The target is a bacterial Archease.

Target sequence: MIPYEFIEHTADIGIKVKGDSPQDVFIDAARGMFNIIADTRRIKPKEQIEITQEAQGYDELLRGWLSELLYQFSVSGIVFNEFSIQSLSPDAVKAIAWGERAPGQIKTEIKAVTYHELEFKQTKDGYEARVIFDV

Starting minibinder sequence (70 residues): DLEAEVDQLVANFGLFVKTSSGDLEYLVDRGLYWMESFLRSSGLDDEEREKLFERLYARFEAILEERAAQ

Here is the predicted structure of the unmutated complex.
Amino acid sequence: MIPYEFIEHTADIGIKVKGDSPQDVFIDAARGMFNIIADTRRIKPKEQIEITQEAQGYDELLRGWLSELLYQFSVSGIVFNEFSIQSLSPDAVKAIAWGERAPGQIKTEIKAVTYHELEFKQTKDGYEARVIFDV
Amino acid sequence: DLEAEVDQLVANFGLFVKTSSGDLEYLVDRGLYWMESFLRSSGLDDEEREKLFERLYARFEAILEERAAQ
Repeated sequence: MIPYEFIEHTADIGIKVKGDSPQDVFIDAARGMFNIIADTRRIKPKEQIEITQEAQGYDELLRGWLSELLYQFSVSGIVFNEFSIQSLSPDAVKAIAWGERAPGQIKTEIKAVTYHELEFKQTKDGYEARVIFDV
Repeated sequence: DLEAEVDQLVANFGLFVKTSSGDLEYLVDRGLYWMESFLRSSGLDDEEREKLFERLYARFEAILEERAAQ
């Protein structure tokens, strides 16, 4: 008998984000995603990228927004820690993101931004979103 | 090459302020976060960090005042 065994582990992690505006929710969702990926406290806002995404409705647009940022991280190694949204509607976002390459700061690999339980809604006090990541 | 990094940080903050839809209070809060992040990764001792903070603060304040005048 071997002294150890492999166990199957399915680990997803999610965020809930509340904000006074859709822009606040988009920005704070992006911050939440990168705080899962890395310790962003040491990241300098050095490199920048422009982000454009189009979708049908805020929930699909939010997933697209986060997915594009995740993609840009995957190809460049840039951990983003600051965001400016230049325009936002239910159908489109135009933004700039800042960060820097920080391979030594990576905590968790996010493989994908999922559709699972994806939600963006208006509440009495503002806006709220839920996003689940495949890790 | 600390001075080049300082100049780049200031230029980047200028663009961030110009392209942000946030109000002044938000931009001030983000500016403080930018300065803190930079100083934490600088490798400078406490005295040097304090001097650099004051210099960064003055440059960031000038950017924010220009934004507020618009």

All structures and outcomes described here are computed predictions, not laboratory measurements.

## Design 1: F16N and R30Y

With F16N and R30Y, the binder is predicted to bind far more weakly than the starting design, which remains the running best. Originally, binder F16 in helix 1 rests against target E82, F83, S84 and W98, while binder R30 in helix 2 forms a salt bridge with target E82. The variant has no reliable bound pose. Losing either the aromatic packing or the charge pair could be responsible.

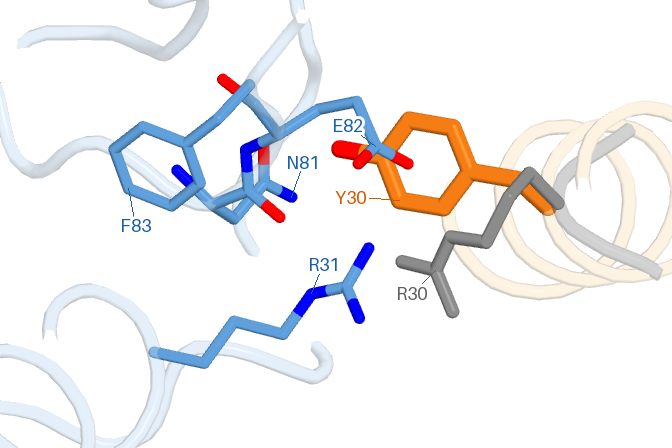
R30Y, overlaid on the earlier pose, with the old side chain in gray, the new one in orange and target R31, N81, E82 and F83 in blue. Here and below, any dashes link polar atoms that lie close in one sampled model; the discussion ignores those that don't recur across predictions.

## Design 2: E5R and S37A

Computed binding goes down sharply with E5R and S37A, and the pair is dropped. Binder E5 in helix 1 forms a salt bridge with target K44, whereas binder S37 in helix 2 only grazes target R41 and I43. The variant cannot be placed with confidence. Arginine would turn attraction to the lysine into repulsion, a plausible cause, although this design does not separate the substitutions.

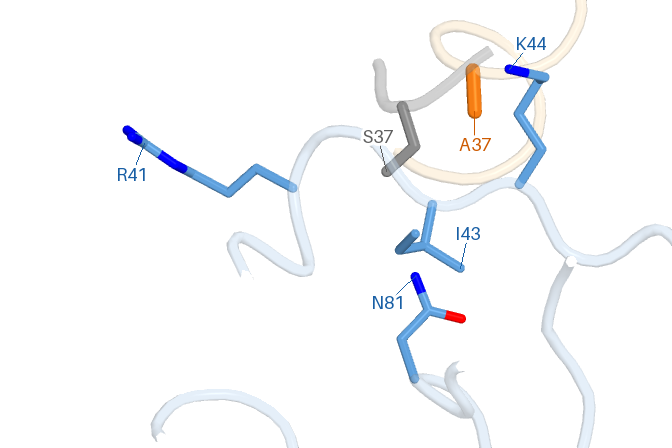
S37A with target R41, I43, K44 and N81.

## Design 3: F16R

F16R alone scores far below the running best and is not kept. The phenylalanine covers target strand residues E82, F83, S84 and W98, and with arginine no dependable complex emerges. Although arginine could in principle pair with target E82, a flexible, charged side chain appears to be a poor replacement for a flat, nonpolar ring on this surface.

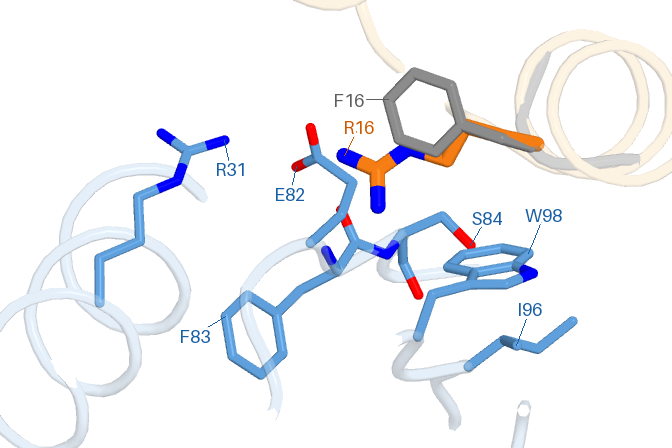
F16R, overlaid on the earlier pose, with target R31, E82, F83, S84, I96 and W98.

## Design 4: L15E and R30V

Combining L15E with R30V lowers computed binding greatly, so the starting design stands. Binder L15 in helix 1 lies against target W98, and binder R30 pairs with target E82. The new binding mode is uncertain. Glutamate would bring charge to a nonpolar contact and valine cannot form the salt bridge, so either or both may contribute.

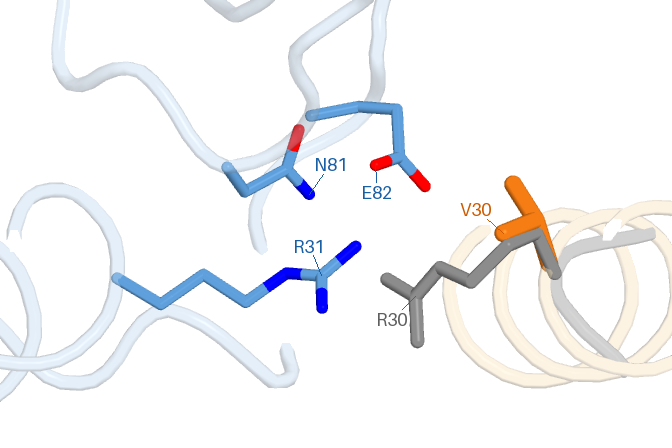
R30V, overlaid on the earlier pose, with target R31, N81 and E82.

## Design 5: R40E

R40E leaves predicted binding essentially unchanged and is not adopted. Binder R40 in helix 2 sits near the similarly charged target R41. The glutamate finds no lasting partner, while binder S41 gains a hydrogen bond to target K44. Relieving the apparent repulsion may achieve little because these long side chains can move apart into solvent.

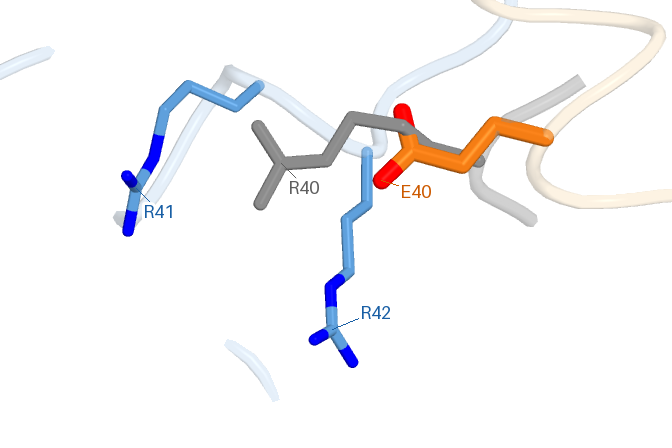
R40E with target R41 and R42.

## Design 6: Q8Y and L15H

The design carrying Q8Y and L15H, both in helix 1, is predicted to bind more weakly and is set aside. Where binder Q8 only brushes target K46, tyrosine lies against that residue and hydrogen bonds to its backbone. Binder H15 trades leucine's packing on target W98 for a hydrogen bond to target Q48. The new polar contacts may not repay the lost nonpolar one, but neither substitution is tested alone.

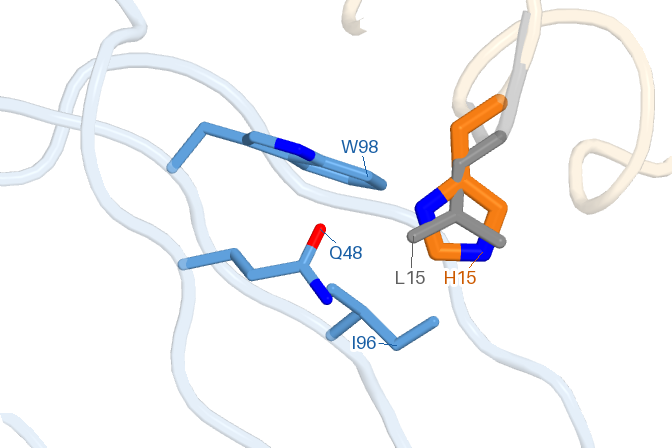
L15H with target Q48, I96 and W98.

## Design 7: W34Y

W34Y sends computed binding steeply down, and tryptophan is retained. From helix 2, binder W34 contacts target P45, E82 and W98 and donates a hydrogen bond to that glutamate. The tyrosine variant has no trustworthy pose. Tyrosine is also aromatic and can donate a hydrogen bond, which suggests that the size and geometry of the indole ring matter.

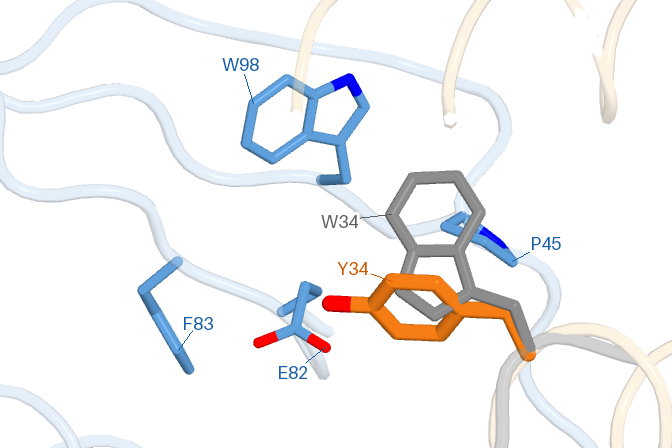
W34Y, overlaid on the earlier pose, with target P45, E82, F83 and W98.

## Design 8: S21M and S37A

With S21M and S37A, the binder is predicted to bind more tightly, and both substitutions pass into the new running best. Binder S21, in the loop after helix 1, scarcely reaches target I85, whereas methionine extends across target Q23, I85 and Q86. Binder position 37 stays marginal, its light contact shifting from target R41 and I43 to I43 and K44.

Elsewhere, binder S41 gains a hydrogen bond to target K44, binder L9 leaves target P45, and binder N12 loses its hydrogen bond to the target K46 backbone. The added methionine packing is the likeliest source of the gain, though alanine, which favors helices, may contribute.

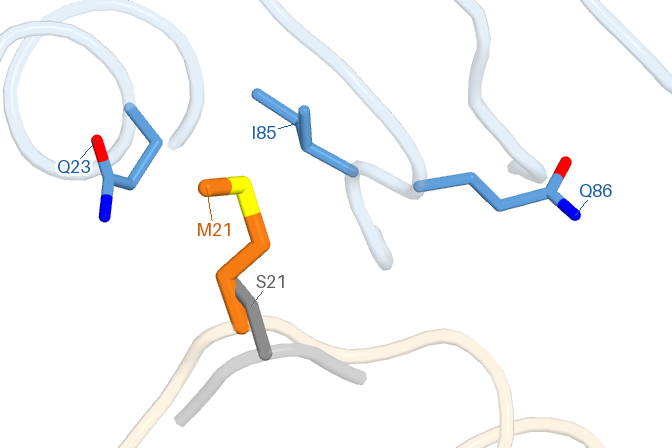
S21M with target Q23, I85 and Q86.

## Design 9: Q8M and Y33W

Q8M with Y33W scores level with the running best, and neither is kept. Binder position 8 goes from no persistent contact to a glancing one with target K46. In helix 2, binder Y33 hydrogen bonds to target N81 and the target T40 backbone, whereas tryptophan simply leans on N81. Binder N12 regains its bond to the target K46 backbone, and binder R40 moves away from target R42. These gains and losses may cancel.

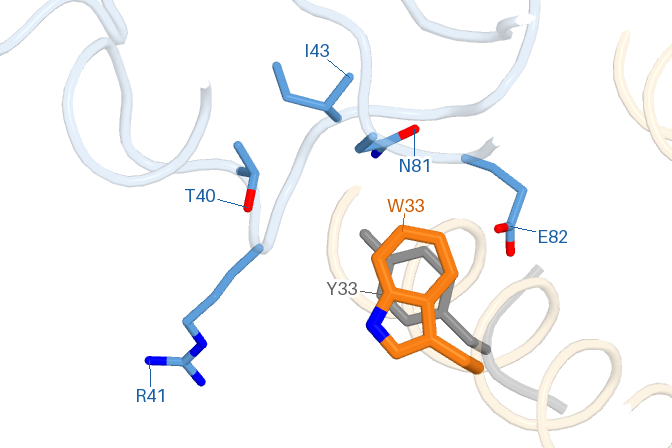
Y33W with target T40, R41, I43, N81 and E82.

## Design 10: W34V

The W34V variant is predicted to bind much more weakly and is discarded. No convincing pose remains. Valine is probably too small to span target P45, E82 and W98, and its side chain cannot hydrogen bond to the glutamate. Together with W34Y, this suggests that neither an aromatic ring nor nonpolar character is sufficient here.

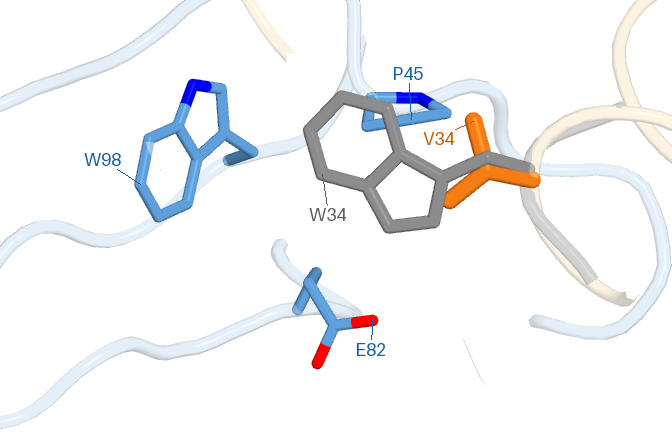
W34V, overlaid on the earlier pose, with target P45, E82 and W98.

## Design 11: N12V and M21V

N12V and M21V together score far below the running best and are not carried forward. Beforehand, binder N12 in helix 1 lightly touches target P45, K46, Q48 and W98, and binder M21 covers target Q23, I85 and Q86. The variant's placement is unreliable. Valine lacks both asparagine's hydrogen bonding amide and methionine's reach, and either loss could matter.

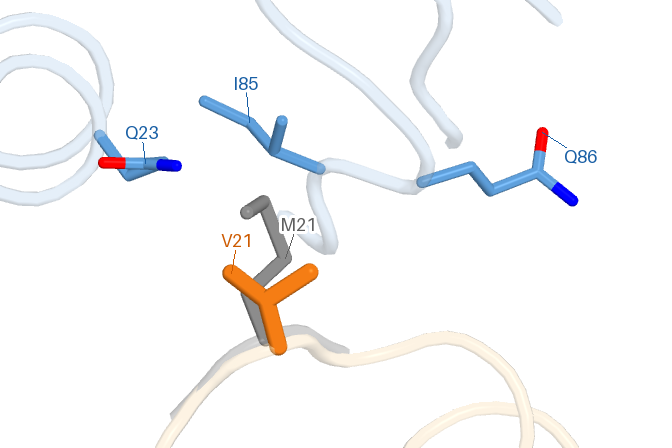
M21V with target Q23, I85 and Q86.

## Design 12: R40G and E65A

Computed binding holds steady with R40G and E65A, leaving the running best in place. Glycine removes the binder's positive charge near target R42 and makes no stable contact. Binder position 65, in helix 3, does not engage the target as either residue. Both original side chains therefore seem dispensable for the modelled interface.

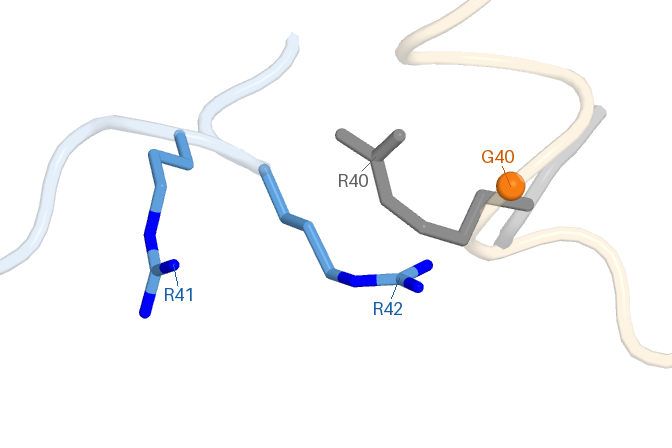
R40G with target R41 and R42.

## Design 13: L27D and R40D

L27D plus R40D brings a large fall in computed binding, and both are dropped. Binder position 27 in helix 2 has no regular target contact before or after, and binder D40 has none in place of arginine's approach to target R42. The interface shifts: binder F16 loses target F83, binder L9 regains target P45, and the backbones of binder T19 and S20 hydrogen bond to target S84.

Direct contacts do not explain the fall. Because position 40 tolerates glutamate and glycine, L27D is the stronger suspect, perhaps disturbing the binder's own helix packing.

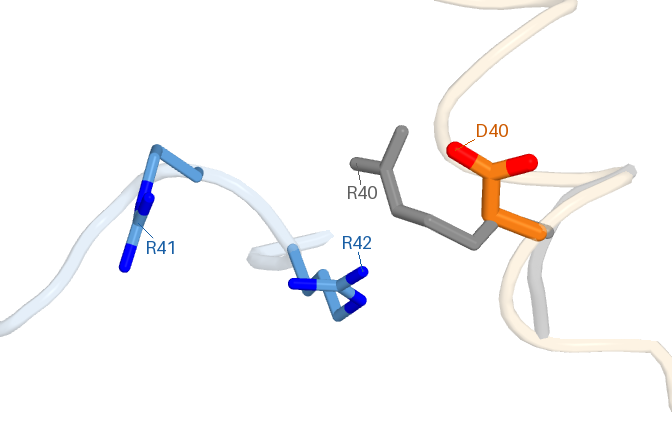
R40D with target R41 and R42.

## Design 14: L15I and M21L

The binder with L15I and M21L is predicted to bind about as tightly as the running best, which is retained. At binder position 15, isoleucine keeps target W98 but loses I96. At position 21, leucine keeps target I85 but loses Q23 and Q86. Binder N12 recovers its hydrogen bond to the target K46 backbone. Similar nonpolar residues appear acceptable, possibly because the contacts with target W98 and I85 survive.

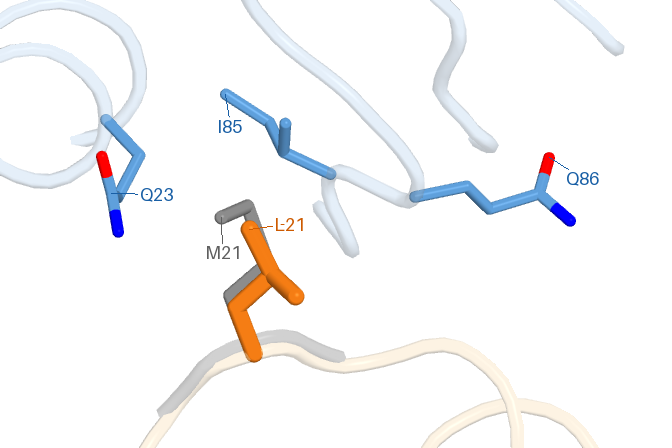
M21L with target Q23, I85 and Q86.

## Design 15: L9Y

Computed binding goes up with L9Y, which joins S21M and S37A in the running best. Binder L9 in helix 1 has no consistent target contact at this stage, whereas tyrosine lies against target loop residues K44 and P45. Binder N12 also regains its hydrogen bond to the target K46 backbone, and binder F38 settles against target K44. The larger ring probably bridges a gap, offering a flat face to the proline and the lysine's hydrocarbon stem while steadying neighboring contacts.

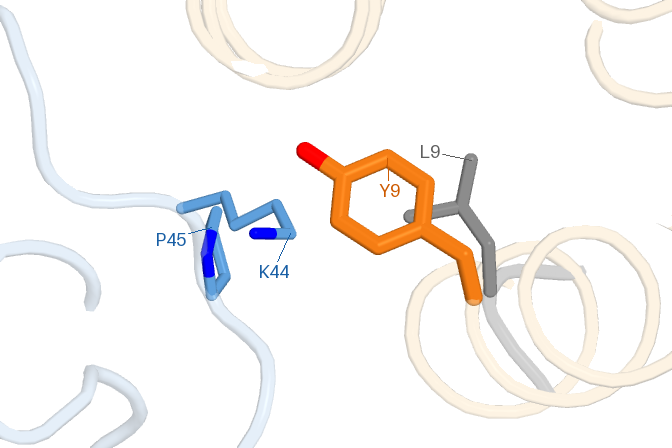
L9Y with target K44 and P45.

## Design 16: R30E

R30E scores far below the running best, so arginine stays. Binder R30 forms a salt bridge with target E82 while lying near the positive target R31. Glutamate reverses this arrangement, pairing with target R31 and approaching the negative E82. The salt bridges are evidently not interchangeable in the model, perhaps because target E82 also contacts binder F16 and W34, where a neighboring negative charge could be especially costly.

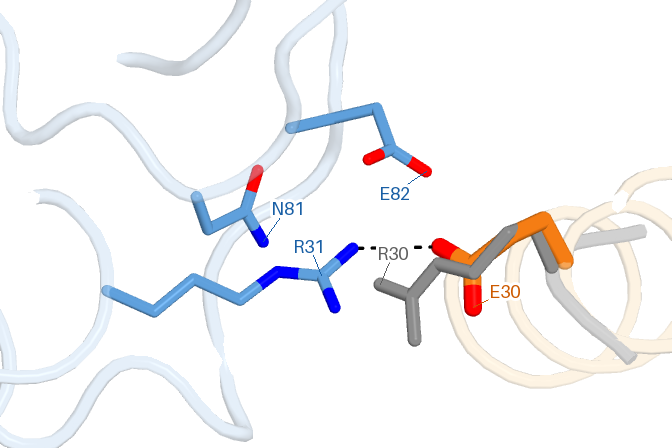
R30E with target R31, N81 and E82.

## Design 17: F38P

With F38P, the binder is predicted to bind more weakly, and the substitution is not adopted. Both phenylalanine and proline contact target K44, but in the variant binder Y9 shifts from target K44 to K46. Proline lacks a backbone amide hydrogen and may distort helix 2, loosening the aromatic packing around the target loop.

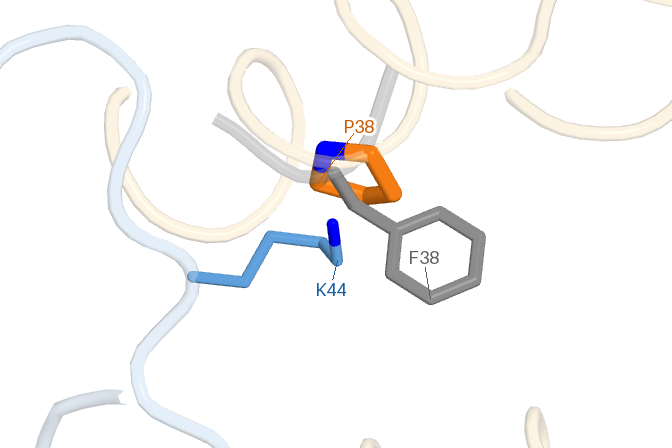
F38P with target K44.

## Design 18: F16R and Y33F

Pairing F16R with Y33F drives computed binding far down, and the running best is unchanged. Arginine removes the ring that covers target E82, F83, S84 and W98, and binder F33 lacks the hydroxyl that bonds to target N81. The complex cannot be modelled confidently. F16R alone causes a similar fall in design 3 and probably suffices here, leaving the effect of Y33F unknown.

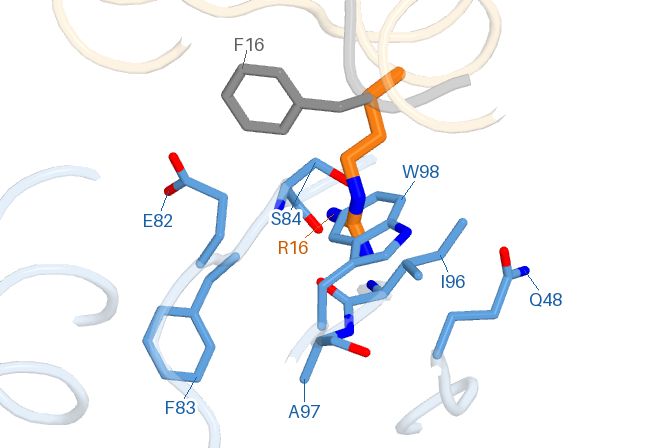
F16R, overlaid on the earlier pose, with target Q48, E82, F83, S84, I96, A97 and W98.

## Design 19: Y9E

The Y9E variant is predicted to bind far more weakly, so tyrosine is kept. Glutamate forms no lasting contact in place of the ring's packing against target K44 and P45. Binder N12 loses its hydrogen bonds to the backbone of target P45 and K46, and binder F38 loses target K44.

Farther along, binder T19 and M21 gain backbone hydrogen bonds with target Q86 and I85, respectively, and M21 also rests on Q86, apparently without compensating. Despite the nearby lysines, position 9 seems to need packing surface more than negative charge.

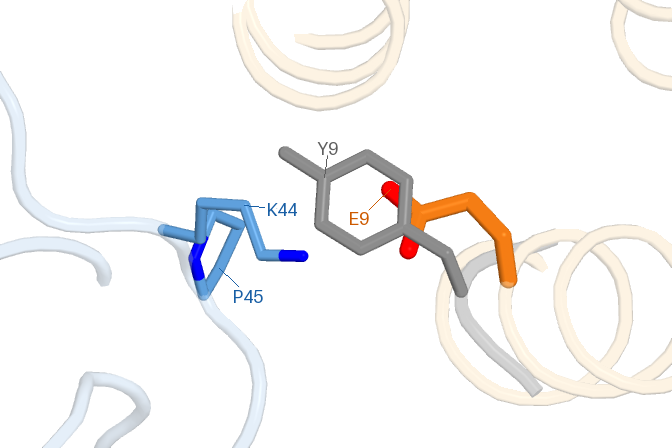
Y9E with target K44 and P45.

## The final design

The best design overall is design 15, which carries L9Y, S21M and S37A. It is predicted to bind much more tightly than the starting design, with a confidently modelled interface.

Final sequence: DLEAEVDQYVANFGLFVKTSMGDLEYLVDRGLYWMEAFLRSSGLDDEEREKLFERLYARFEAILEERAAQ

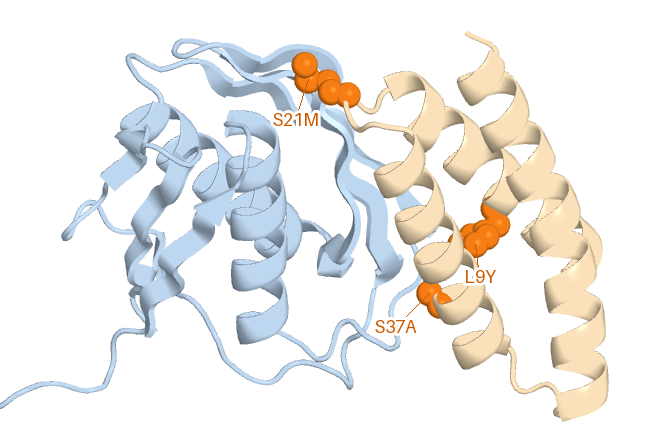
The final complex, with the target in pale blue, the binder in pale orange and the side chains that differ from the start as orange spheres.

## What the target wants from a binder

The predictions favor an aromatic core over the target's strands, with binder F16 and W34 both contacting target E82 and W98. Beside them, they favor a positive residue at binder position 30 to pair with target E82, and a nonpolar residue such as leucine or isoleucine at position 15 against target W98.

The favored designs extend packing on either side of this core. Tyrosine at binder position 9 and phenylalanine at 38 engage the target loop around K44, while methionine or leucine at binder position 21 reaches target I85, although the evidence for positions 15 and 21 comes from paired substitutions. The final model also retains polar links from binder E5 to target K44, binder N12 to the backbone of target P45 and K46, and binder T19 to target S84, whose individual value is untested. Binder positions 40 and 65 appear permissive.

The predictions disfavor polar or charged replacements for binder F16, smaller residues at 34, glutamate at 9 or 30, and proline at 38. With less certainty, they also argue against arginine at 5, polar residues at 15 and aspartate at 27.